Q: What is the starting design, and how does it sit? The target is a group-specific protein from Bacillus, possibly just one domain of it.

Target sequence: MMVDEDLRCEKCEHFFTYKEIEECKTIYCEKLGILVCEDCDKQMKMNDIEKKEQPIMKKFDNLATTLVSKFHGNKVEEVVLENQNMNELELVSLVSEIVQKEMEETLLSVGEGYASEIMIDSFKDIDYRALIAYYKES

Starting minibinder, 69 residues: SDDDISLEELKEFLKDGDPAALLALYPFLKKTDNPREVYREIIKDVDLDDEIKIAAKELFEAVEKKRKS

Predicted structure:
């Protein structure tokens, strides 16, 4: 097996074979400015997914809450930070009203049907206490 | 604060079968340049329950209607 002794994965130090180079299995990670092999690229992407989901969203164990954070998180964050002295029950009520308002535009555009009914039901699963706790730590 | 979701992430949510994935489908279709191509790829690649499939069609049609008006 012939390898290029001058070209290696900068993460695990695997020397690339000429076949790997020809098959474009050398991957440049622009974020770190290093060259990596396919295995390290996959591991780094998997770790990024786990890190992003787990540390940032560690209290979001349901999809509805996760998606609210992804699509409406800026408004939720603003309300939470502006009202840090509000008691929890009142803040939950305020945050739920903001999220409902953001969704009403979508529901009006979609109209009555399966999609609107399903989205309304999914709305009931949102964990507002988890959202509030998450943004207070920011 | 990060509202970016990839098509592959959206498909993964839909494959899990959680109906809440529809909350991401509509804004994704509104944002993409070619919602018809995205919709067709989702229907081809994901085996959706009948009710979710109907709902996804409704969301796609709503996006198309809004773009034509």
């Amino acid at each position: 097996m012939m390898v290029d002794e001058d070209l290696r994965c900068e993460k695990c130090e695997h020397f690339f074979t000429y076949k790997e180079i020809e098959e474009c299995k050398t991957i440049y990670c622009e974020k770190l400015g290093i060259l990596v092999c396919e295995d390290c690229d996959k591991q780094m992407k998997m770790n990024d997914i786990e890190k992003k989901e787990q540390p940032i969203m560690k209290k979001f164990d349901n999809l509805a809450t996760t998606l609210v954070s992804k699509f409406h998180g800026n408004k939720v964050e603003e309300v939470v930070l502006e009202n840090q002295n509000m008691n929890e029950l009142e803040l939950v009520s305020l945050v739920s009203e903001i999220v409902q308002k953001e969704m009403e535009e979508t529901l009006l555009s979609v109209g009555e049907g399966y999609a609107s009914e399903i989205m309304i039901d999914s709305f009931k699963d949102i964990d507002y206490r988890a959202l509030i706790a998450y943004y207070k730590e920011s | 604060s990060d509202d970016d979701i990839s098509l592959e992430e959206l498909k993964e949510f839909l494959k899990d079968g959680d109906p809440a994935a529809l909350l991401a489908l509509y804004p994704f279709l509104k944002k993409t340049d070619n919602p018809r191509e995205v919709y067709r790829e989702i229907i081809k690649d994901v085996d959706l329950d009948d009710e979710i499939k109907i709902a996804a069609k409704e969301l796609f049609e709503a996006v198309e209607k809004k773009r034509k008006s």

A: Every structure and outcome here is computed by a model, so real binding may differ. Binder helix 2 is central: its L23 lies among target A64, L67, M103, M119 and S122, and its Y26 meets target T106, S109 and V110. Binder F13 in helix 1 covers target L63 and L67. Binder helix 4 runs past target V110, Y114 and A115.

Q: Binder L22 in helix 2 touches target I118, and binder E51 in helix 4 touches target Y114. What does L22V+E51F do?

A: It scores about level with the start, which remains the incumbent, the design each new variant is made from. V22 meets target I118 and M119, while F51 stays against target Y114. Both seem to cover much the same surface as before.

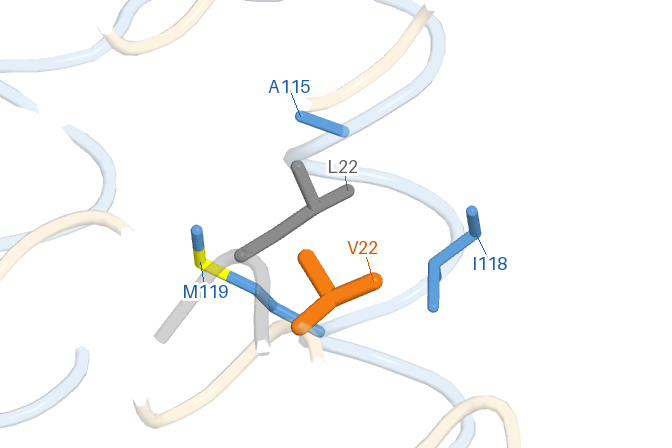
L22V is shown by target A115, I118 and M119, with the old side chain gray, the new one orange and target residues blue. These views use one predicted model apiece and draw its polar contacts as dashes; the text counts only contacts that most of the models share.

Q: In helix 4, A55 rests against target Y114 and A115, and L59 against target V110 and A115. What about A55M+L59A?

A: Predicted affinity decreases sharply, and the binder cannot be placed reliably. Methionine may crowd a tight spot while alanine leaves a gap, but their effects cannot be separated.

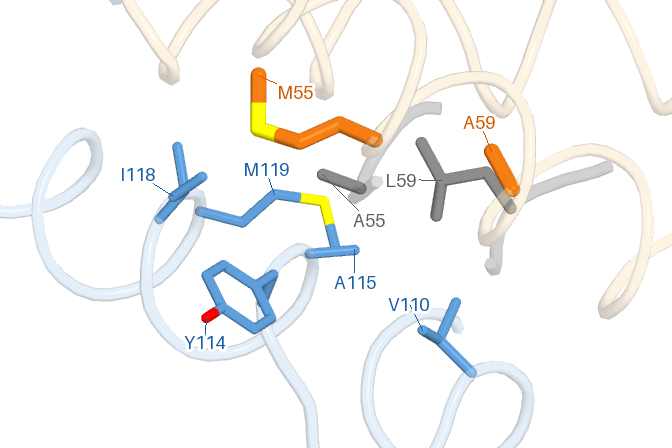
A55M+L59A is laid onto the earlier pose, near target V110, Y114 and A115.

Q: L23Q+L59F changes the central leucine by target M103 and M119, and the one by target V110 and A115. How does it fare?

A: It scores far below the incumbent. Q23 touches target L67, M103 and F123 but loses A64, M119 and S122, while F59 keeps the leucine's partners. Burying a polar amide among greasy side chains is a plausible cost.

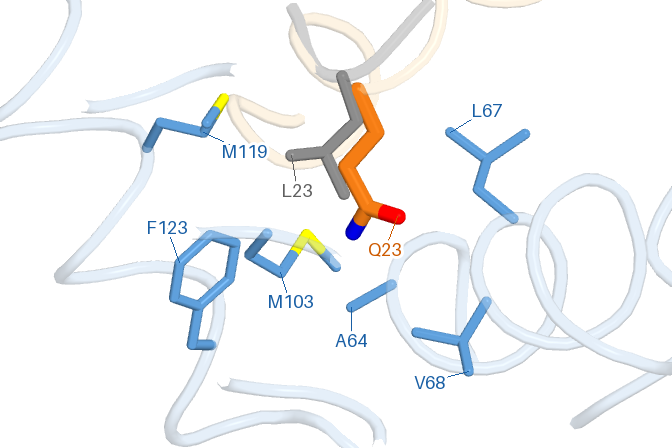
L23Q appears near target L67, M103 and F123, with the old binder laid onto the new pose.

Q: Binder A24 faces target L67 and F71, while binder E58 hydrogen-bonds to the backbone of target Y114 and A115. And A24F+E58L?

A: That pair is expected to hurt badly, and no dependable binding arrangement emerges. Phenylalanine may be too large, and leucine's side chain cannot form glutamate's hydrogen bonds.

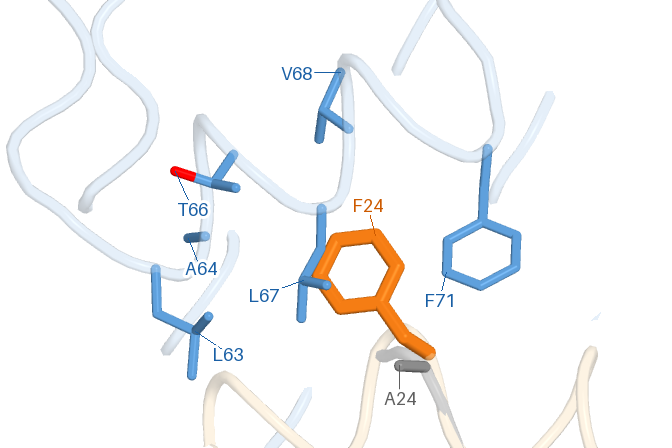
A24F is laid onto the earlier pose beside target L67 and F71.

Q: E12 in helix 1 has no steady target contact, and L23 sits between target A64, L67, M103 and M119. What comes of E12S+L23Y?

A: This is a better predicted binder and becomes the incumbent. Y23 meets target F71, M103, T106, M119 and F123 and hydrogen-bonds to target H72. Its ring probably fills the hydrophobic pocket while its hydroxyl finds a polar partner. S12 still has no steady contact, so tyrosine is the likelier cause, though it is not tested alone.

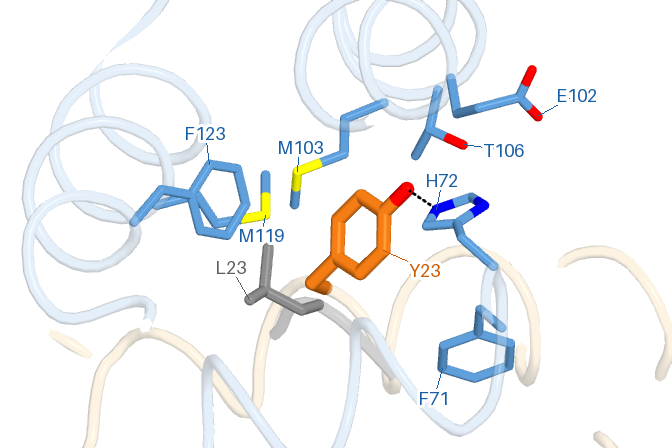
L23Y is shown among target F71, H72, M103, M119 and F123.

Q: With Y23 bonded to target H72, and A24 against target L67 and F71, what does Y23H+A24G give?

A: It is predicted to be very damaging, leaving the binder's placement uncertain. Histidine is shorter and more polar than tyrosine and may underfill the pocket, while glycine may loosen helix 2.

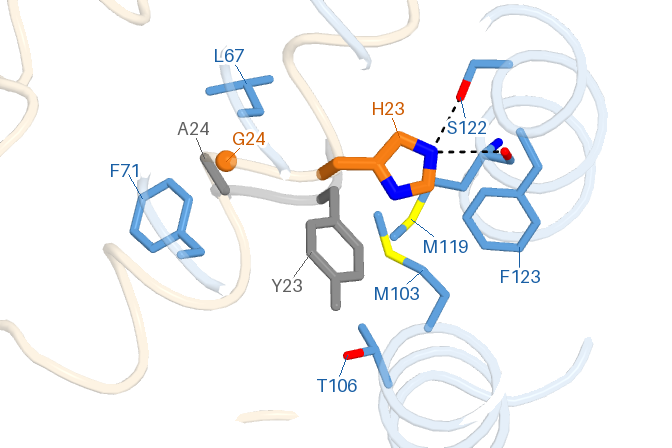
Y23H+A24G is shown near target L67, F71, M103 and F123.

Q: Binder F13 covers target L63 and L67. Binder A20 touches target L63 and A64, and its backbone bonds to target S122. What about F13R+A20G?

A: The result is a far poorer predicted binder, with no trustworthy pose. Arginine would put charge on a hydrophobic patch, and glycine removes a methyl group and favors helices less. Either could be responsible.

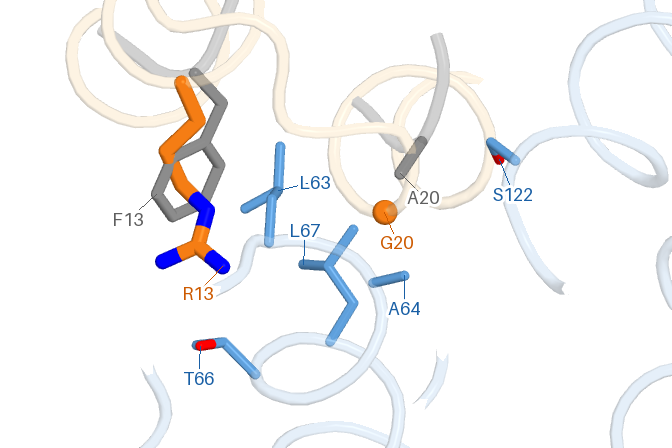
F13R+A20G is laid onto the earlier pose by target L63, A64, L67 and S122.

Q: In helix 4, E51 lies against target Y114 and A62 only grazes target V110. How does E51K+A62K compare?

A: Predicted affinity increases, making this the new incumbent. K51 still meets target Y114, and K62 hydrogen-bonds to the backbone of target V110 and E112. Binder K30 also gains a bond to target S109. Lysine's reach toward backbone carbonyls may explain the gain, although either edit could contribute.

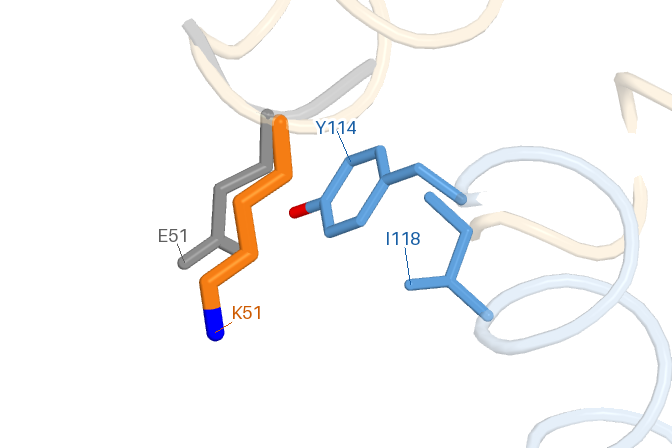
E51K appears by target Y114 and I118, with the old binder laid onto the new pose.

Q: In helix 2, P27 brushes target T106, and K30 now bonds to target S109. What happens with P27Y+K30Q?

A: It scores below the incumbent. Y27 lies against target F71 and T106, while Q30 hardly reaches target S109. The ring may be awkwardly bulky here despite its added contacts.

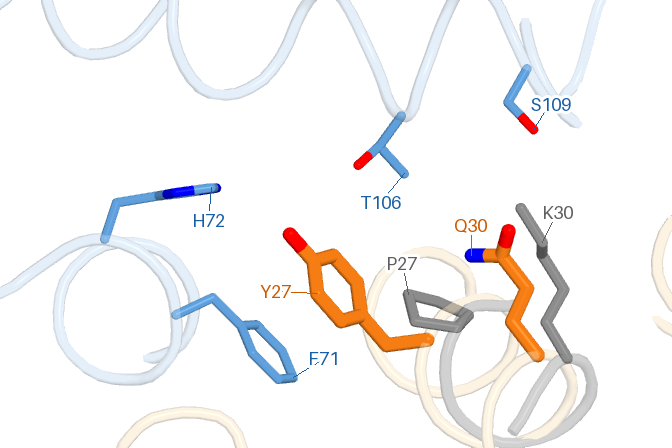
P27Y+K30Q is shown with target F71, H72, T106 and S109.

Q: And P27T+K30R, at those same positions by target T106 and S109?

A: Predicted affinity is about unchanged. T27 touches target F71, and R30 keeps the bond to target S109 while adding a salt bridge to target E105. Such bridges often yield little when water competes for the charges.

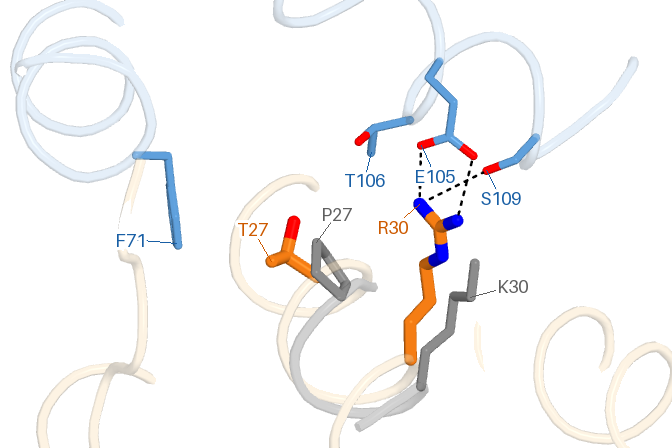
P27T+K30R is shown with target F71, E105, T106 and S109.

Q: K15 in helix 1 has no steady contact, while binder Y26 leans on target V110 and hydrogen-bonds to target S109. What does K15S+Y26L do?

A: It is expected to hurt. L26 retains target V110 but loses the bonds to the side chain and backbone of target S109, and S15 stays unengaged. Losing tyrosine's reach and hydroxyl is the likely cost.

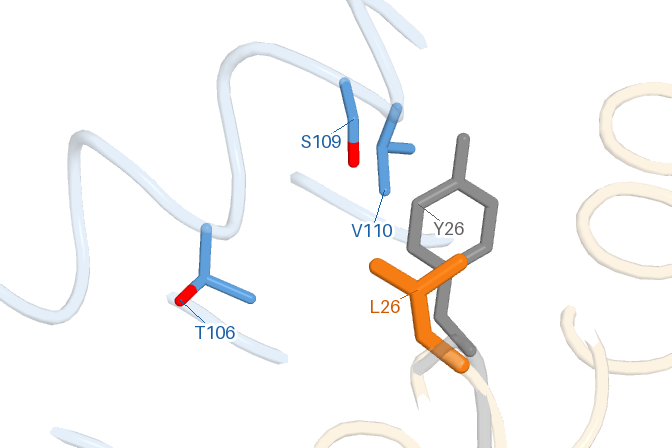
Y26L is shown beside target T106, S109 and V110.

Q: Binder D3, in the opening loop, skims target K70 and F71, and binder S12 skims target I56. How about D3N+S12I?

A: It scores alongside the incumbent, which stays. N3 only brushes target F71, and I12 settles against target M57. These peripheral contacts seem to matter little.

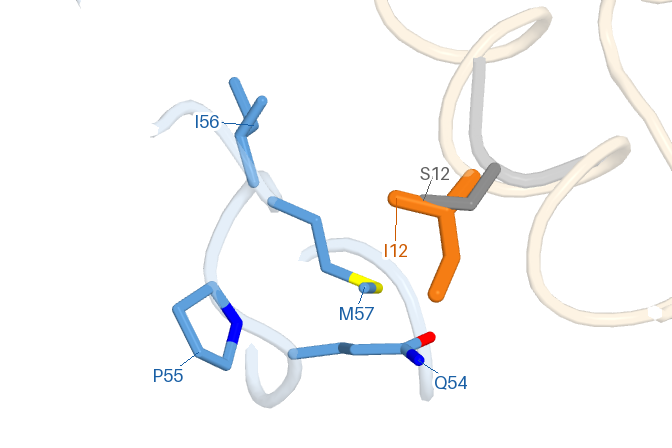
S12I is shown near target Q54, P55, I56 and M57.

Q: Binder K30 bonds to target S109, and V46, in a binder loop, has no steady partner. What follows from K30T+V46F?

A: The pair is predicted to be tolerated, without gain. T30 loses contact, and F46 grazes target K11, L32 and N47. Binder K66 picks up a bond to target S109, perhaps compensating.

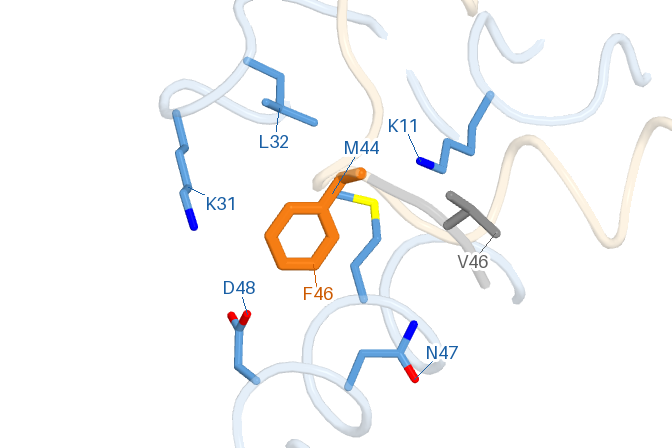
V46F appears near target K11, L32 and N47, with the old binder laid onto the new pose.

Q: K30Q+K44Y changes that same partner of target S109, plus a helix 3 residue with no steady contact. Where does it land?

A: About even with the incumbent. Q30 bonds to target S109 this time, and Y44 touches target I34. This hints that P27Y is the trouble in P27Y+K30Q, though K44Y could mask a cost.

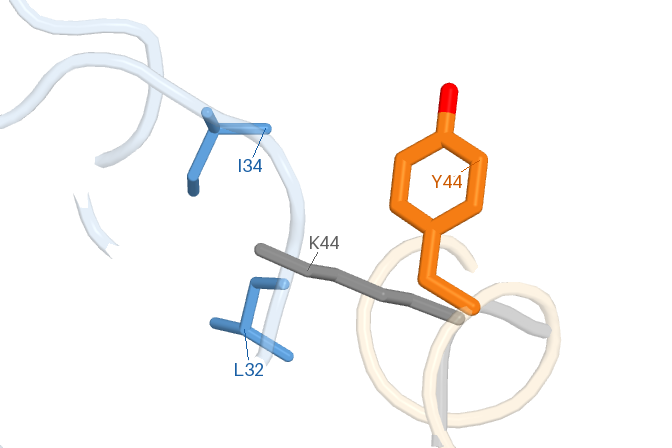
K44Y appears by target L32 and I34, with the old binder laid onto the new pose.

Q: Binder L22 contacts target I118 and M119, and binder E58 holds the backbone of target Y114 and A115. What about L22Y+E58D?

A: Predicted affinity decreases steeply, and no reliable pose is found. Aspartate keeps the charge but may fall short of the backbone, while tyrosine may crowd the target helix.

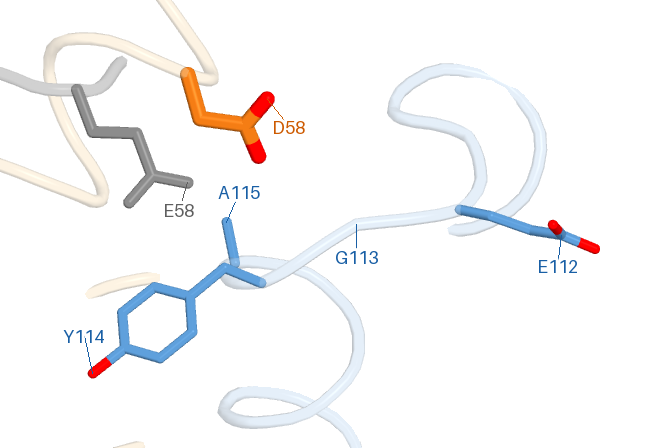
E58D is shown by target E112, G113, Y114 and A115.

Q: In the binder's opening loop, D3 lightly touches target K70 and F71, and I5 rests on target F71. What does D3S+I5T change?

A: It is expected neither to help nor to hurt. S3 hydrogen-bonds to target K70, and T5 lies against that lysine too. The loop apparently trades one modest contact for another.

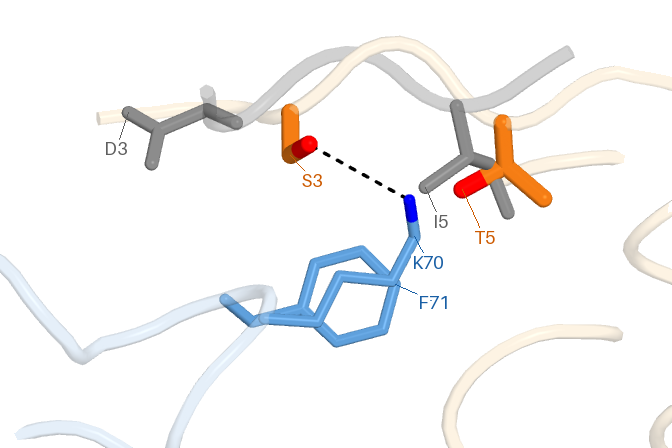
D3S+I5T is shown with target K70 and F71.

Q: Binder S12 just reaches target I56, and binder L22 meets target I118 and M119. How does S12W+L22M fare?

A: It scores about the same as the incumbent. W12 finds no steady partner, and M22 keeps target M119. Flexible, hydrophobic methionine seems an adequate substitute for leucine.

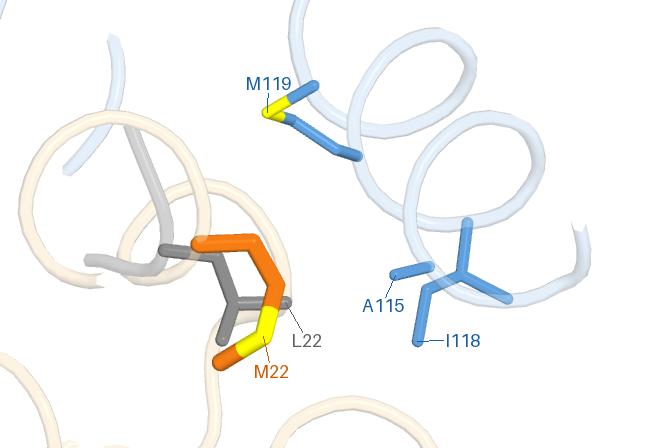
L22M is shown beside target A115, I118 and M119.

Q: Which design is best overall?

A: The incumbent carrying E12S+L23Y+E51K+A62K, which scores far above the start and has a confidently predicted interface.

Its sequence: SDDDISLEELKSFLKDGDPAALYALYPFLKKTDNPREVYREIIKDVDLDDKIKIAAKELFEKVEKKRKS

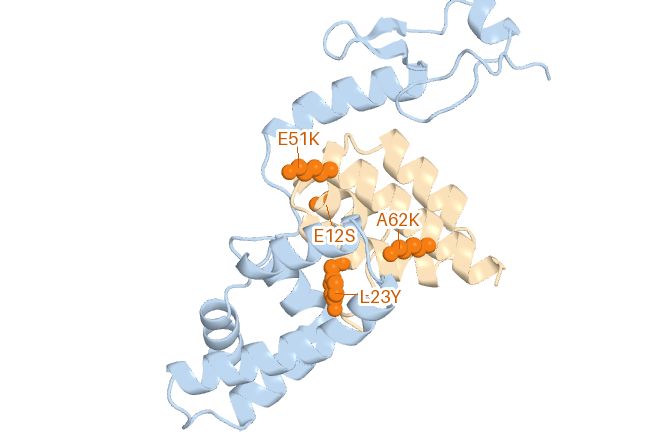
The final complex shows the target in pale blue and the binder in pale orange, with side chains that differ from the start as orange spheres.

Q: What does this target want from a binder?

A: The predictions favor a hydrophobic center bordered by hydrogen bonds. On binder helix 2, that means tyrosine at 23, filling the pocket by target M103, M119 and F123 and reaching target H72, and tyrosine at 26 for target S109. A moderate hydrophobic side chain suits binder position 22, while binder F13, A20 and A24 cover the greasy stretch from target L63 to F71.

On helix 4, they favor a small residue at 55, leucine at 59, and long polar side chains, E58 and K62, that reach the target backbone between V110 and A115. Binder positions 3, 5, 12, 30 and 51 appear more forgiving.

The edits come in pairs, so individual blame is uncertain. Still, the predictions argue against bulk at binder positions 24, 27 and 55, glycine in helix 2, charge at 13, smaller polar residues at 23, and side chains at 26 or 58 that cannot keep their hydrogen bonds.